How does a protein grip a surface where acidic side chains sit among small nonpolar ones and exposed backbone? That is the problem posed by this largely loop-built patch of a cytidine deaminase from the Terrabacteria group, and the binder here is a nanobody. All structures and binding changes below come from computation, and none has been checked by experiment.

Target sequence: MNDKELVKAAIEAREMAYVPYSGFAVGAALLTADGKLYQGCNIENAAYTPSNCAERTAFFKAVSIGERDFAAIAIVGGKHGAPISEYCAPCGVCRQVMMEFCDPDTFRILLAKSPEEWQSYTLKELLPLGFSGKDLDR

Starting nanobody: EVQLVESGGGLVQTGDSLRLSCAASGSTDGIKISAWFRQAPGKQRELVARVLSNGSTDYADFAKVRFTISRDTAKQTVYLQMSSLRPEDTAVYYCAVSKNGRSYWGQGTQVTVSS

This is the structural model for those sequences.
């Protein structure tokens, strides 16, 4: 599965977002190191804290059935029902989830607008400078 | 643990080809991603290419046309074939592998491309 196909899967996943409160729909497509695909979308909750981001949805699906080795994730976001017009970076909680399961030097993050337009980063490149110098959640 | 040794660097001319090798030894079970990085003087280390356990490869934009990563699993060796080399490809090239969410790195091999 190439980068374009992974971005298409994230766009497809975005269509299933449950976003009645914010209206901001995010899709994610997570690729394992052996080529398996797991899609996720954000799932909001009225009580705020139980809301789950697209990336975390994808990771928890994969991890819950035994996946442990991840190669890349594609992320798209924008107003629900509207075309994707800007890059949607993962939030701090989602970056923390990635740090639990992924090698920050080699895991790739694709922030995408379309199957033809995306930017590629390593997880390390997206970490805050101060956070990258500290233990993650312990 | 995992030990990585790069070789094949050197001084070459613009337009030349060069093949880098990275031999892995030690506890190599569970390596899922192998990669080449480079660091030019005054720049941050950057990903050049990866090969996944299923044989899939991906490349940084600057490397897509001119560089090829490959893996010989019998020899536990990862290669970077570089062609049409340019002065801006001058850097220290590092081999890296990912195992259990951690990176293991070689010491690097210098590639210098003269005009």
């Amino acid at each position: 599965m190439n980068d374009k196909e992974l971005v298409k899967a994230a766009i497809e996943a975005r269509e299933m977002a449950y976003v009645p409160y914010s209206g901001f729909a995010v899709g994610a497509a997570l690729l394992t190191a052996d080529g398996k695909l797991y899609q996720g979308c954000n799932i909001e909750n009225a009580a705020y804290t139980p809301s789950n981001c697209a990336e975390r949805t994808a990771f928890f699906k994969a991890v819950s059935i035994g996946e442990r080795d991840f190669a890349a994730i594609a992320i798209v976001g924008g107003k629900h029902g509207a075309p994707i017009s800007e890059y949607c970076a993962p939030c701090g909680v989602c970056r923390q989830v990635m740090m639990e399961f992924c090698d920050p030097d080699t895991f790739r993050i694709l922030l995408a607008k379309s199957p033809e337009e995306w930017q590629s980063y390593t997880l390390k490149e997206l970490l805050p400078l101060g956070f990258s110098g500290k233990d993650l959640d312990r | 643990e995992v030990q990585l040794v790069e070789s094949g660097g050197g001084l070459v001319q613009t337009g030349d080809s060069l093949r880098l090798s990275c031999a892995a030894s030690g506890s190599t079970d569970g390596i899922k991603i192998s990669a080449w990085f480079r660091q030019a003087p005054g720049k941050q280390r950057e990903l050049v290419a990866r090969v996944l356990s299923n044989g899939s490869t991906d490349y940084a934009d600057f490397a897509k046309v001119r560089f090829t990563i490959s893996r010989d699993t019998a020899k536990q060796t990862v290669y970077l074939q570089m062609s049409s080399l340019r002065p801006e490809d001058t850097a220290v090239y590092y081999c890296a592998v990912s195992k259990n969410g951690r990176s293991y790195w070689g010491q690097g091999t210098q590639v210098t491309v003269s005009s």

Residues are numbered sequentially along each chain, without an antibody numbering scheme. Mutations are always in the nanobody. Each mutant is built on and compared with the incumbent, the best design so far, which at first is the starting nanobody.

## Mutant 1

What does Leu52Ile + Ser98Arg do? Leu52, in CDR2, rests on target Ala71, while Ser98, in CDR3, hydrogen-bonds to target Asp103 and Thr106.

Prediction: The pair is predicted to weaken binding greatly, leaving no reliable pose. Arginine might suit an acidic neighborhood yet be too long for serine's place, though altered branching at 52 could also matter.

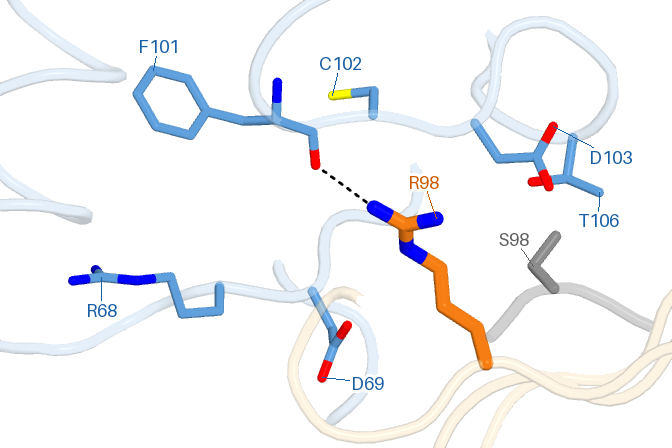
Ser98Arg near target Asp103 and Thr106, with the old side chain gray, the new one orange and target residues blue. Here and below, any dashes link polar atoms that lie close in one sampled model; the description keeps to bonds found in a majority of the models.

## Mutant 2

How does Asn54Ile + Gly101Arg fare? Asn54, in CDR2, lies against target Asp34, and Gly101, in CDR3, only grazes target Cys102, Asp103 and Pro104.

Prediction: It is predicted to strengthen binding greatly, and becomes the incumbent. Ile54 still meets target Asp34, and Arg101 lies against target Phe101 and Cys102. That added surface may outweigh two lost hydrogen bonds, from binder Ser53 to the target Ala33 backbone and from binder Ser103's side chain to target Asp103. This mutant alone cannot divide the credit.

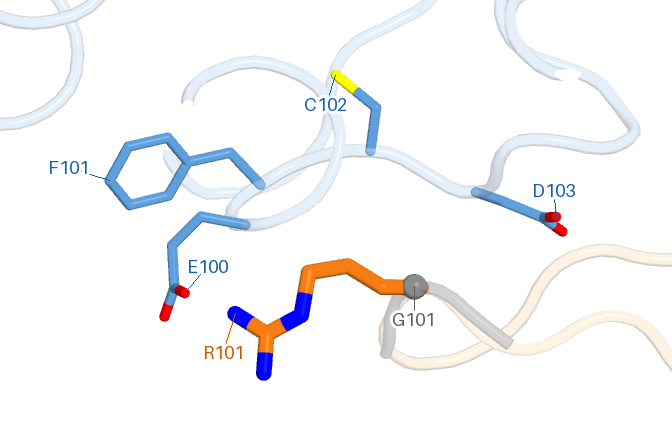
Gly101Arg beside target Glu100, Phe101, Cys102 and Asp103.

## Mutant 3

What happens with Leu52Trp + Ile54Phe? These CDR2 residues currently touch target Ala71 and Asp34, respectively.

Prediction: The mutations are predicted to be very damaging, and no convincing complex forms. Two large rings may crowd a loop that already lies close to the target.

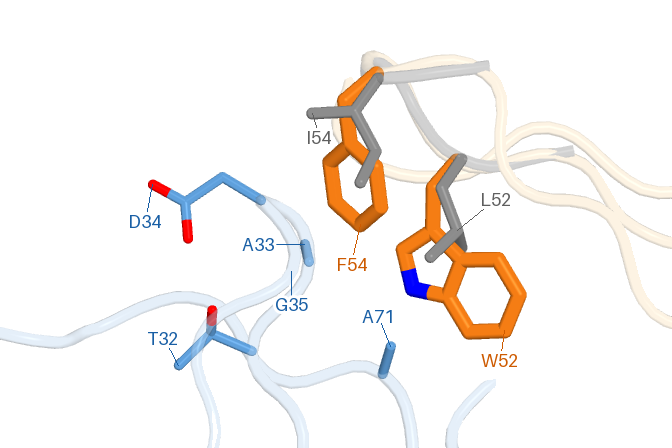
Leu52Trp + Ile54Phe overlaid on the incumbent's pose, near target Ala33, Asp34 and Ala71.

## Mutant 4

And Ile54Phe + Ser103His? Ile54 touches target Asp34. Ser103, in CDR3, hydrogen-bonds to target Asp105 and, through a backbone contact, to target Asp103.

Prediction: This combination is predicted to impair binding severely, with no dependable pose. Histidine may not reproduce serine's short hydrogen bond. Phe54 is also suspect, although it is never tested alone.

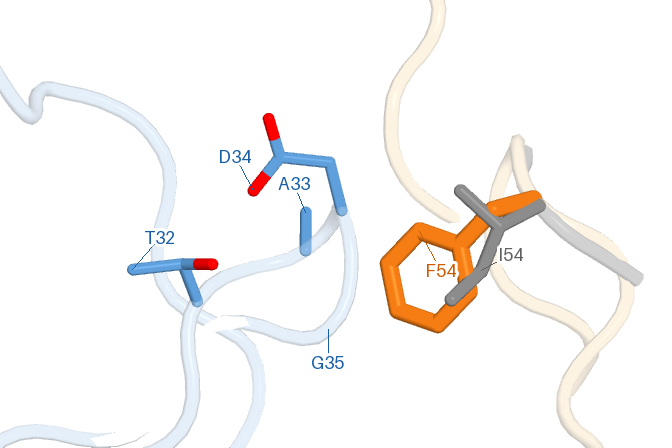
Ile54Phe overlaid on the incumbent's pose, near target Ala33, Asp34 and Gly35.

## Mutant 5

What follows from Ile54Val + Arg102Gly? Ile54 sits against target Asp34, whereas Arg102, in CDR3, only brushes target Asp103.

Prediction: The pair is predicted to be very harmful, and the model finds no trustworthy placement. The contacts do not explain so large an effect. Glycine may loosen CDR3, or the lost positive charge may matter near this acidic surface.

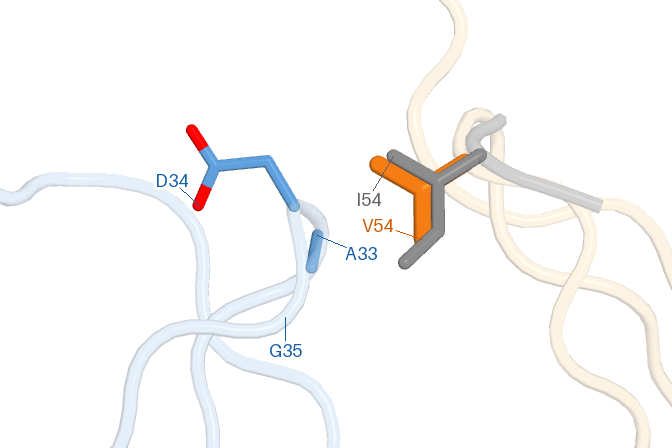
Ile54Val overlaid on the incumbent's pose, beside target Asp34 and its neighbors.

## Mutant 6

What is the effect of Arg50Gly + Asp58Gln, both in CDR2? Arg50 hydrogen-bonds to the backbone of target Ala71 and Thr106 and lies against target Arg108 despite their like charges. Asp58 forms a salt bridge with that same target arginine.

Prediction: The change is predicted to weaken binding sharply, and the pose becomes uncertain. Glycine cannot make arginine's hydrogen bonds, and neutral glutamine cannot form a salt bridge. Those losses probably outweigh any relief of repulsion.

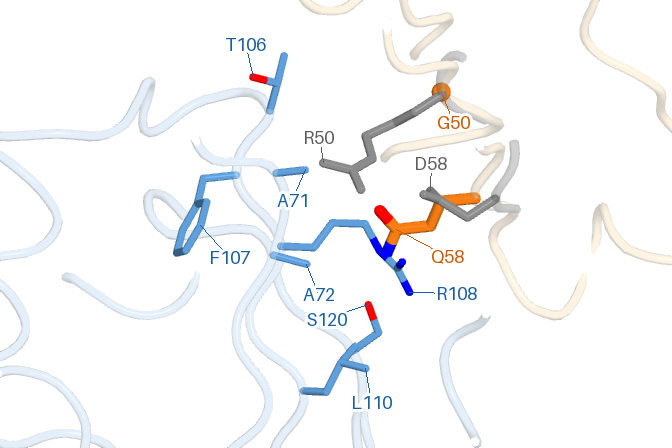
Arg50Gly + Asp58Gln overlaid on the incumbent's pose, near target Ala71, Thr106 and Arg108.

## Mutant 7

How about Asp58Glu + Ser98Ala? Asp58 pairs with target Arg108, and Ser98 hydrogen-bonds to target Asp103 and Thr106.

Prediction: Though chemically modest, these mutations are predicted to be highly damaging, with no credible docking. Glutamate keeps the charge but extends it by one carbon, and alanine lacks serine's hydroxyl. Either could upset a closely fitted polar contact.

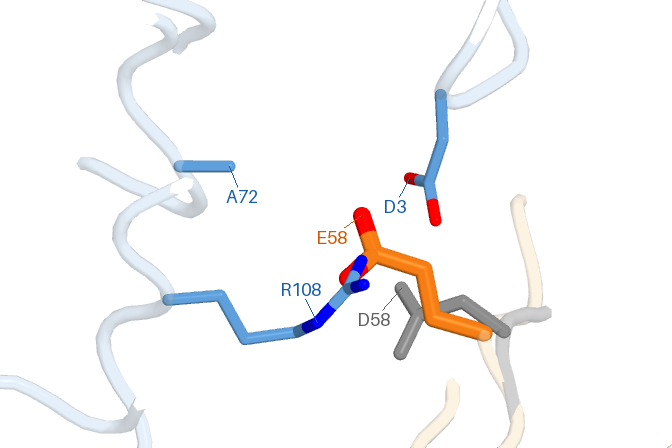
Asp58Glu overlaid on the incumbent's pose, with target Asp3, Ala72 and Arg108.

## Mutant 8

What does Ile33Trp + Arg101Met bring? Ile33, in CDR1, nestles against target Ala71 and Thr106, and Arg101 against target Phe101 and Cys102.

Prediction: It is predicted to impair binding heavily, and no reliable arrangement emerges. Tryptophan may be too bulky for isoleucine's place, while methionine keeps a long side chain but gives up the positive charge.

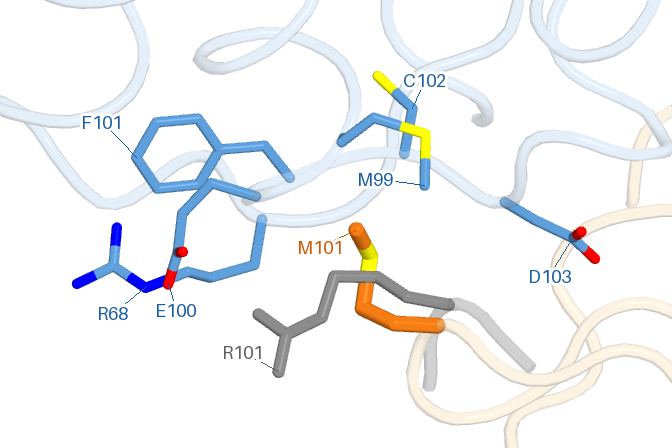
Arg101Met overlaid on the incumbent's pose, near target Glu100, Phe101 and Cys102.

## Mutant 9

Where does Ile54Asn + Thr57Ala lead? It restores the original residue next to target Asp34 and changes Thr57, a CDR2 residue with no lasting target contact.

Prediction: The pair is predicted to be harmless, leaving binding about the same, and the incumbent stays. Asn54 touches target Asp34, Ala57 remains uninvolved, and binder Ser53 again hydrogen-bonds to the target Ala33 backbone. Unless Ala57 compensates, Ile54 is dispensable, which points to Arg101 as the main source of mutant 2's gain.

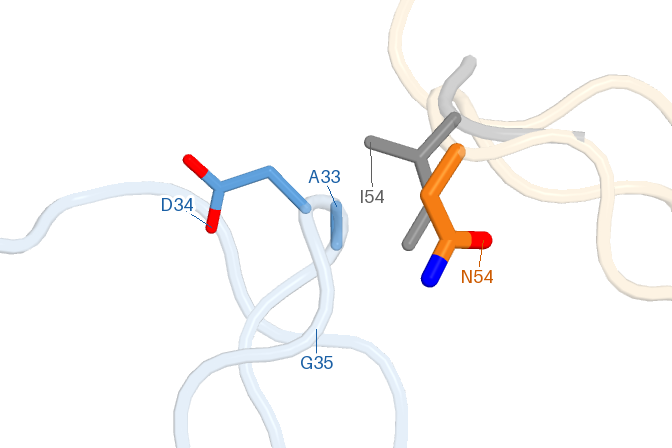
Ile54Asn beside target Ala33, Asp34 and Gly35.

## Mutant 10

What comes of Leu52Met + Val97Lys? Leu52 rests on target Ala71, and Val97, in CDR3, makes only glancing contact with target Asp103.

Prediction: The mutant is predicted to weaken binding. Met52 merely skims target Ala33 and Ala71, and Lys97 finds no steady partner. Binder Lys32 gains a salt bridge to target Asp69, and binder Ile33 reaches target Ala33. However, binder Phe37 leaves target Thr106, and binder Ser103 trades its hydrogen bond to target Asp105 for one to Asp103. Looser packing may outweigh the new contacts.

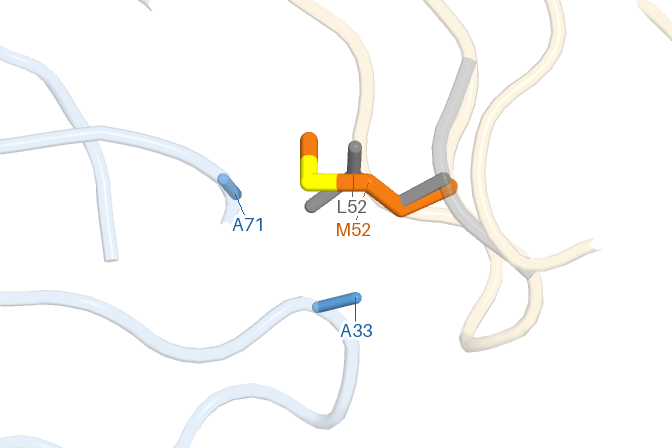
Leu52Met near target Ala33 and Ala71.

## Mutant 11

How does Ser53Ile + Arg101Leu compare? Ser53, in CDR2, lightly touches target Ala33 in the incumbent, and Arg101 covers target Phe101 and Cys102.

Prediction: These mutations are predicted to be strongly harmful, and the binder's position is left unresolved. Isoleucine may crowd the target loop, and leucine has neither arginine's reach nor its charge.

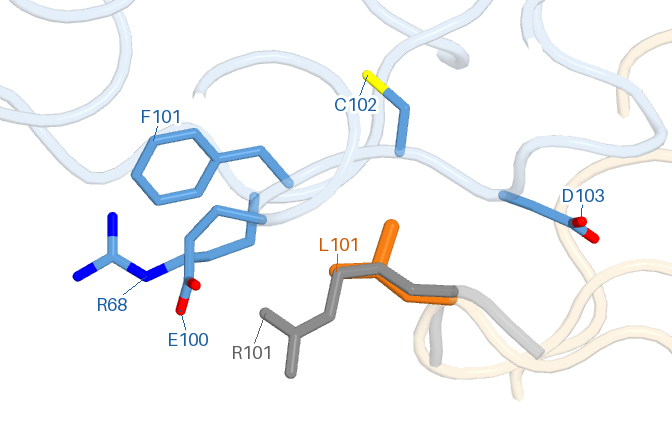
Arg101Leu overlaid on the incumbent's pose, near target Phe101, Cys102 and Asp103.

## Mutant 12

What about Arg101Glu + Ser103Tyr? Arg101 leans on target Phe101 and Cys102, while Ser103 hydrogen-bonds with target Asp103 and Asp105.

Prediction: The pair is predicted to impair binding drastically, giving no convincing pose. Glutamate brings negative charge toward an already acidic stretch, and tyrosine holds its hydroxyl much farther out than serine. Either could be responsible.

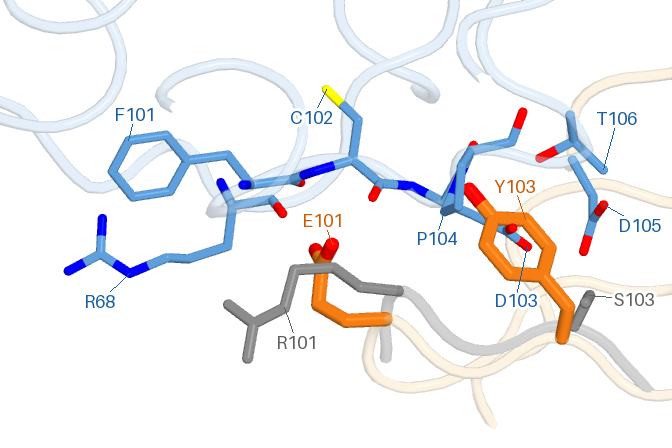
Arg101Glu + Ser103Tyr overlaid on the incumbent's pose, along target Phe101 through Thr106.

## Mutant 13

What does Lys32Ile + Ile54Ser change? Lys32, in CDR1, lies against target Ala33 and Asp69, and Ile54 against target Asp34.

Prediction: The mutant is predicted to improve binding and becomes the incumbent. Ile32 keeps both of lysine's contacts. Ser54 still touches target Asp34 and adds a backbone-to-backbone hydrogen bond with target Ala33, whose backbone also bonds to binder Ser53 again. Serine may let CDR2 settle closer, and isoleucine may pack more firmly than flexible lysine, but their contributions are not separated.

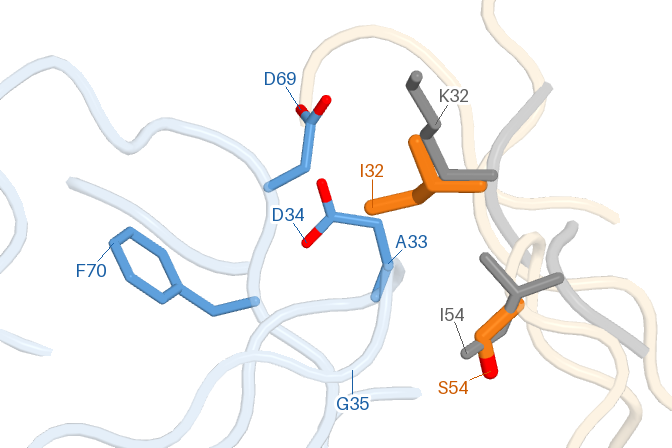
Lys32Ile + Ile54Ser near target Ala33, Asp34 and Asp69.

## Mutant 14

What results from Ser98Pro + Arg101Ser? Ser98 hydrogen-bonds to target Asp103 and Thr106. In the new incumbent, Arg101 bonds to the target Glu100 backbone as well as touching target Phe101 and Cys102.

Prediction: This is predicted to be severely damaging, with no dependable complex. Proline removes a hydroxyl and constrains CDR3, while serine at 101 is probably too short to replace arginine's contacts.

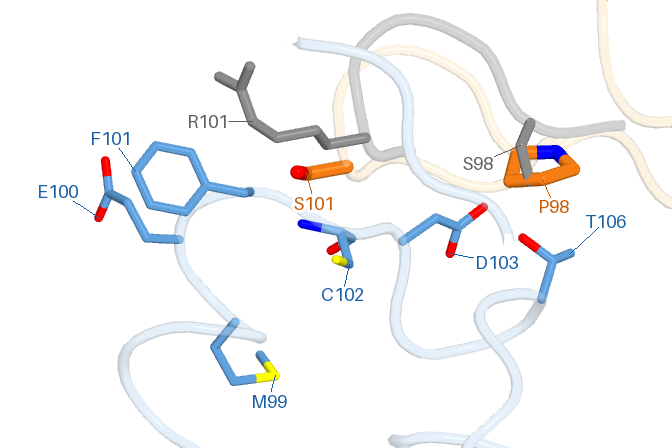
Ser98Pro + Arg101Ser overlaid on the incumbent's pose, near target Glu100, Phe101, Asp103 and Thr106.

## Mutant 15

How does Ser98Leu + Arg101Met turn out? Ser98 bonds to target Asp103 and Thr106, and Arg101 spans target Glu100, Phe101 and Cys102.

Prediction: The pair is predicted to weaken binding markedly, and no pose can be trusted. Neither nonpolar side chain can supply the original hydrogen bonds, which probably makes both poor partners for this polar stretch.

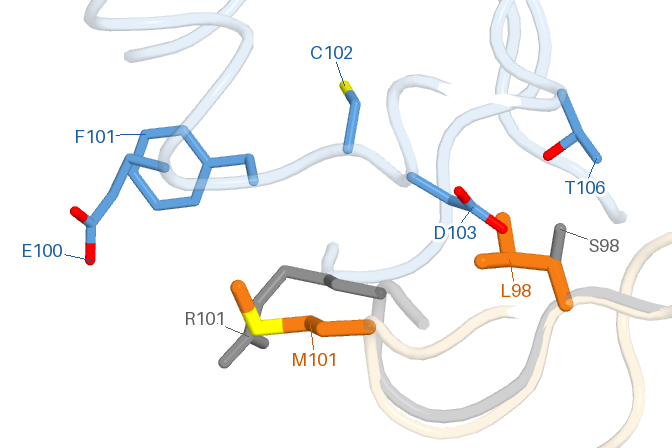
Ser98Leu + Arg101Met overlaid on the incumbent's pose, near target Glu100, Phe101, Asp103 and Thr106.

## Mutant 16

What happens with Arg101Lys + Ser103Gly? Arg101 contacts target Glu100, Phe101 and Cys102, and Ser103 bonds with target Asp103 and Asp105.

Prediction: The mutations are predicted to be very harmful, leaving the docking undetermined. Lysine keeps the charge but lacks arginine's flat guanidinium group. Glycine removes a hydroxyl and may loosen the loop, so lysine need not be the cause.

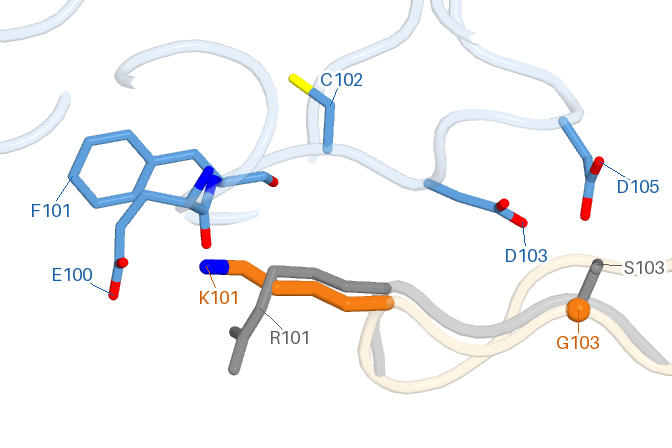
Arg101Lys + Ser103Gly overlaid on the incumbent's pose, near target Glu100, Phe101, Asp103 and Asp105.

## What does this target want?

The best design overall is mutant 13, which differs from the start by Lys32Ile + Asn54Ser + Gly101Arg. It is predicted to bind far more strongly than the starting nanobody, with a confidently modelled interface.

Final nanobody: EVQLVESGGGLVQTGDSLRLSCAASGSTDGIIISAWFRQAPGKQRELVARVLSSGSTDYADFAKVRFTISRDTAKQTVYLQMSSLRPEDTAVYYCAVSKNRRSYWGQGTQVTVSS

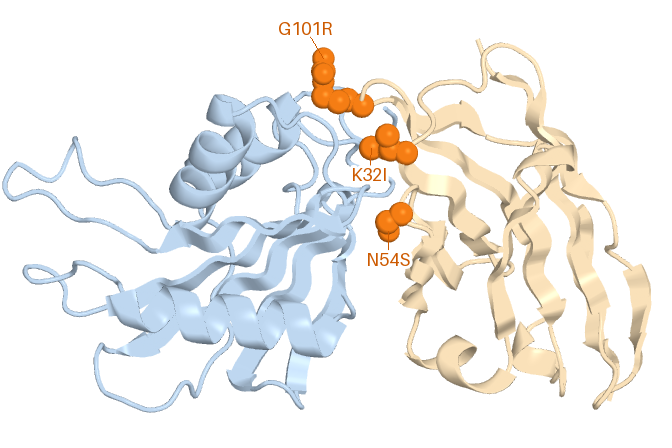
The final complex, with the target pale blue, the binder pale orange and side chains that differ from the start as orange spheres.

In CDR3, the predictions favor arginine at 101, long enough to lie on target Phe101 and Cys102 and bond to the target Glu100 backbone. They also favor small hydroxyl groups, with Ser98 and Ser103 engaging target Asp103, Asp105 and Thr106.

In CDR2, they favor keeping Arg50 for the backbone of target Ala71 and Thr106, and Asp58 for target Arg108. Serines at 53 and 54 suit the target Ala33 backbone, although 54 also accepts asparagine and isoleucine.

Medium aliphatic side chains supply packing: binder Ile32 on target Ala33 and Asp69, and binder Ile33 and Leu52 on target Ala71. The framework adds Phe37 on target Thr106, Leu47 on target Arg108 and Thr122, and Trp105 on target Asp105.

The predictions discourage large rings at binder positions 33, 52, 54 and 103, and replacing Arg50, Asp58, Ser98, Arg101 or Ser103. Because every mutant carries paired mutations, these are cautions about combinations, and no single substitution is shown to be at fault.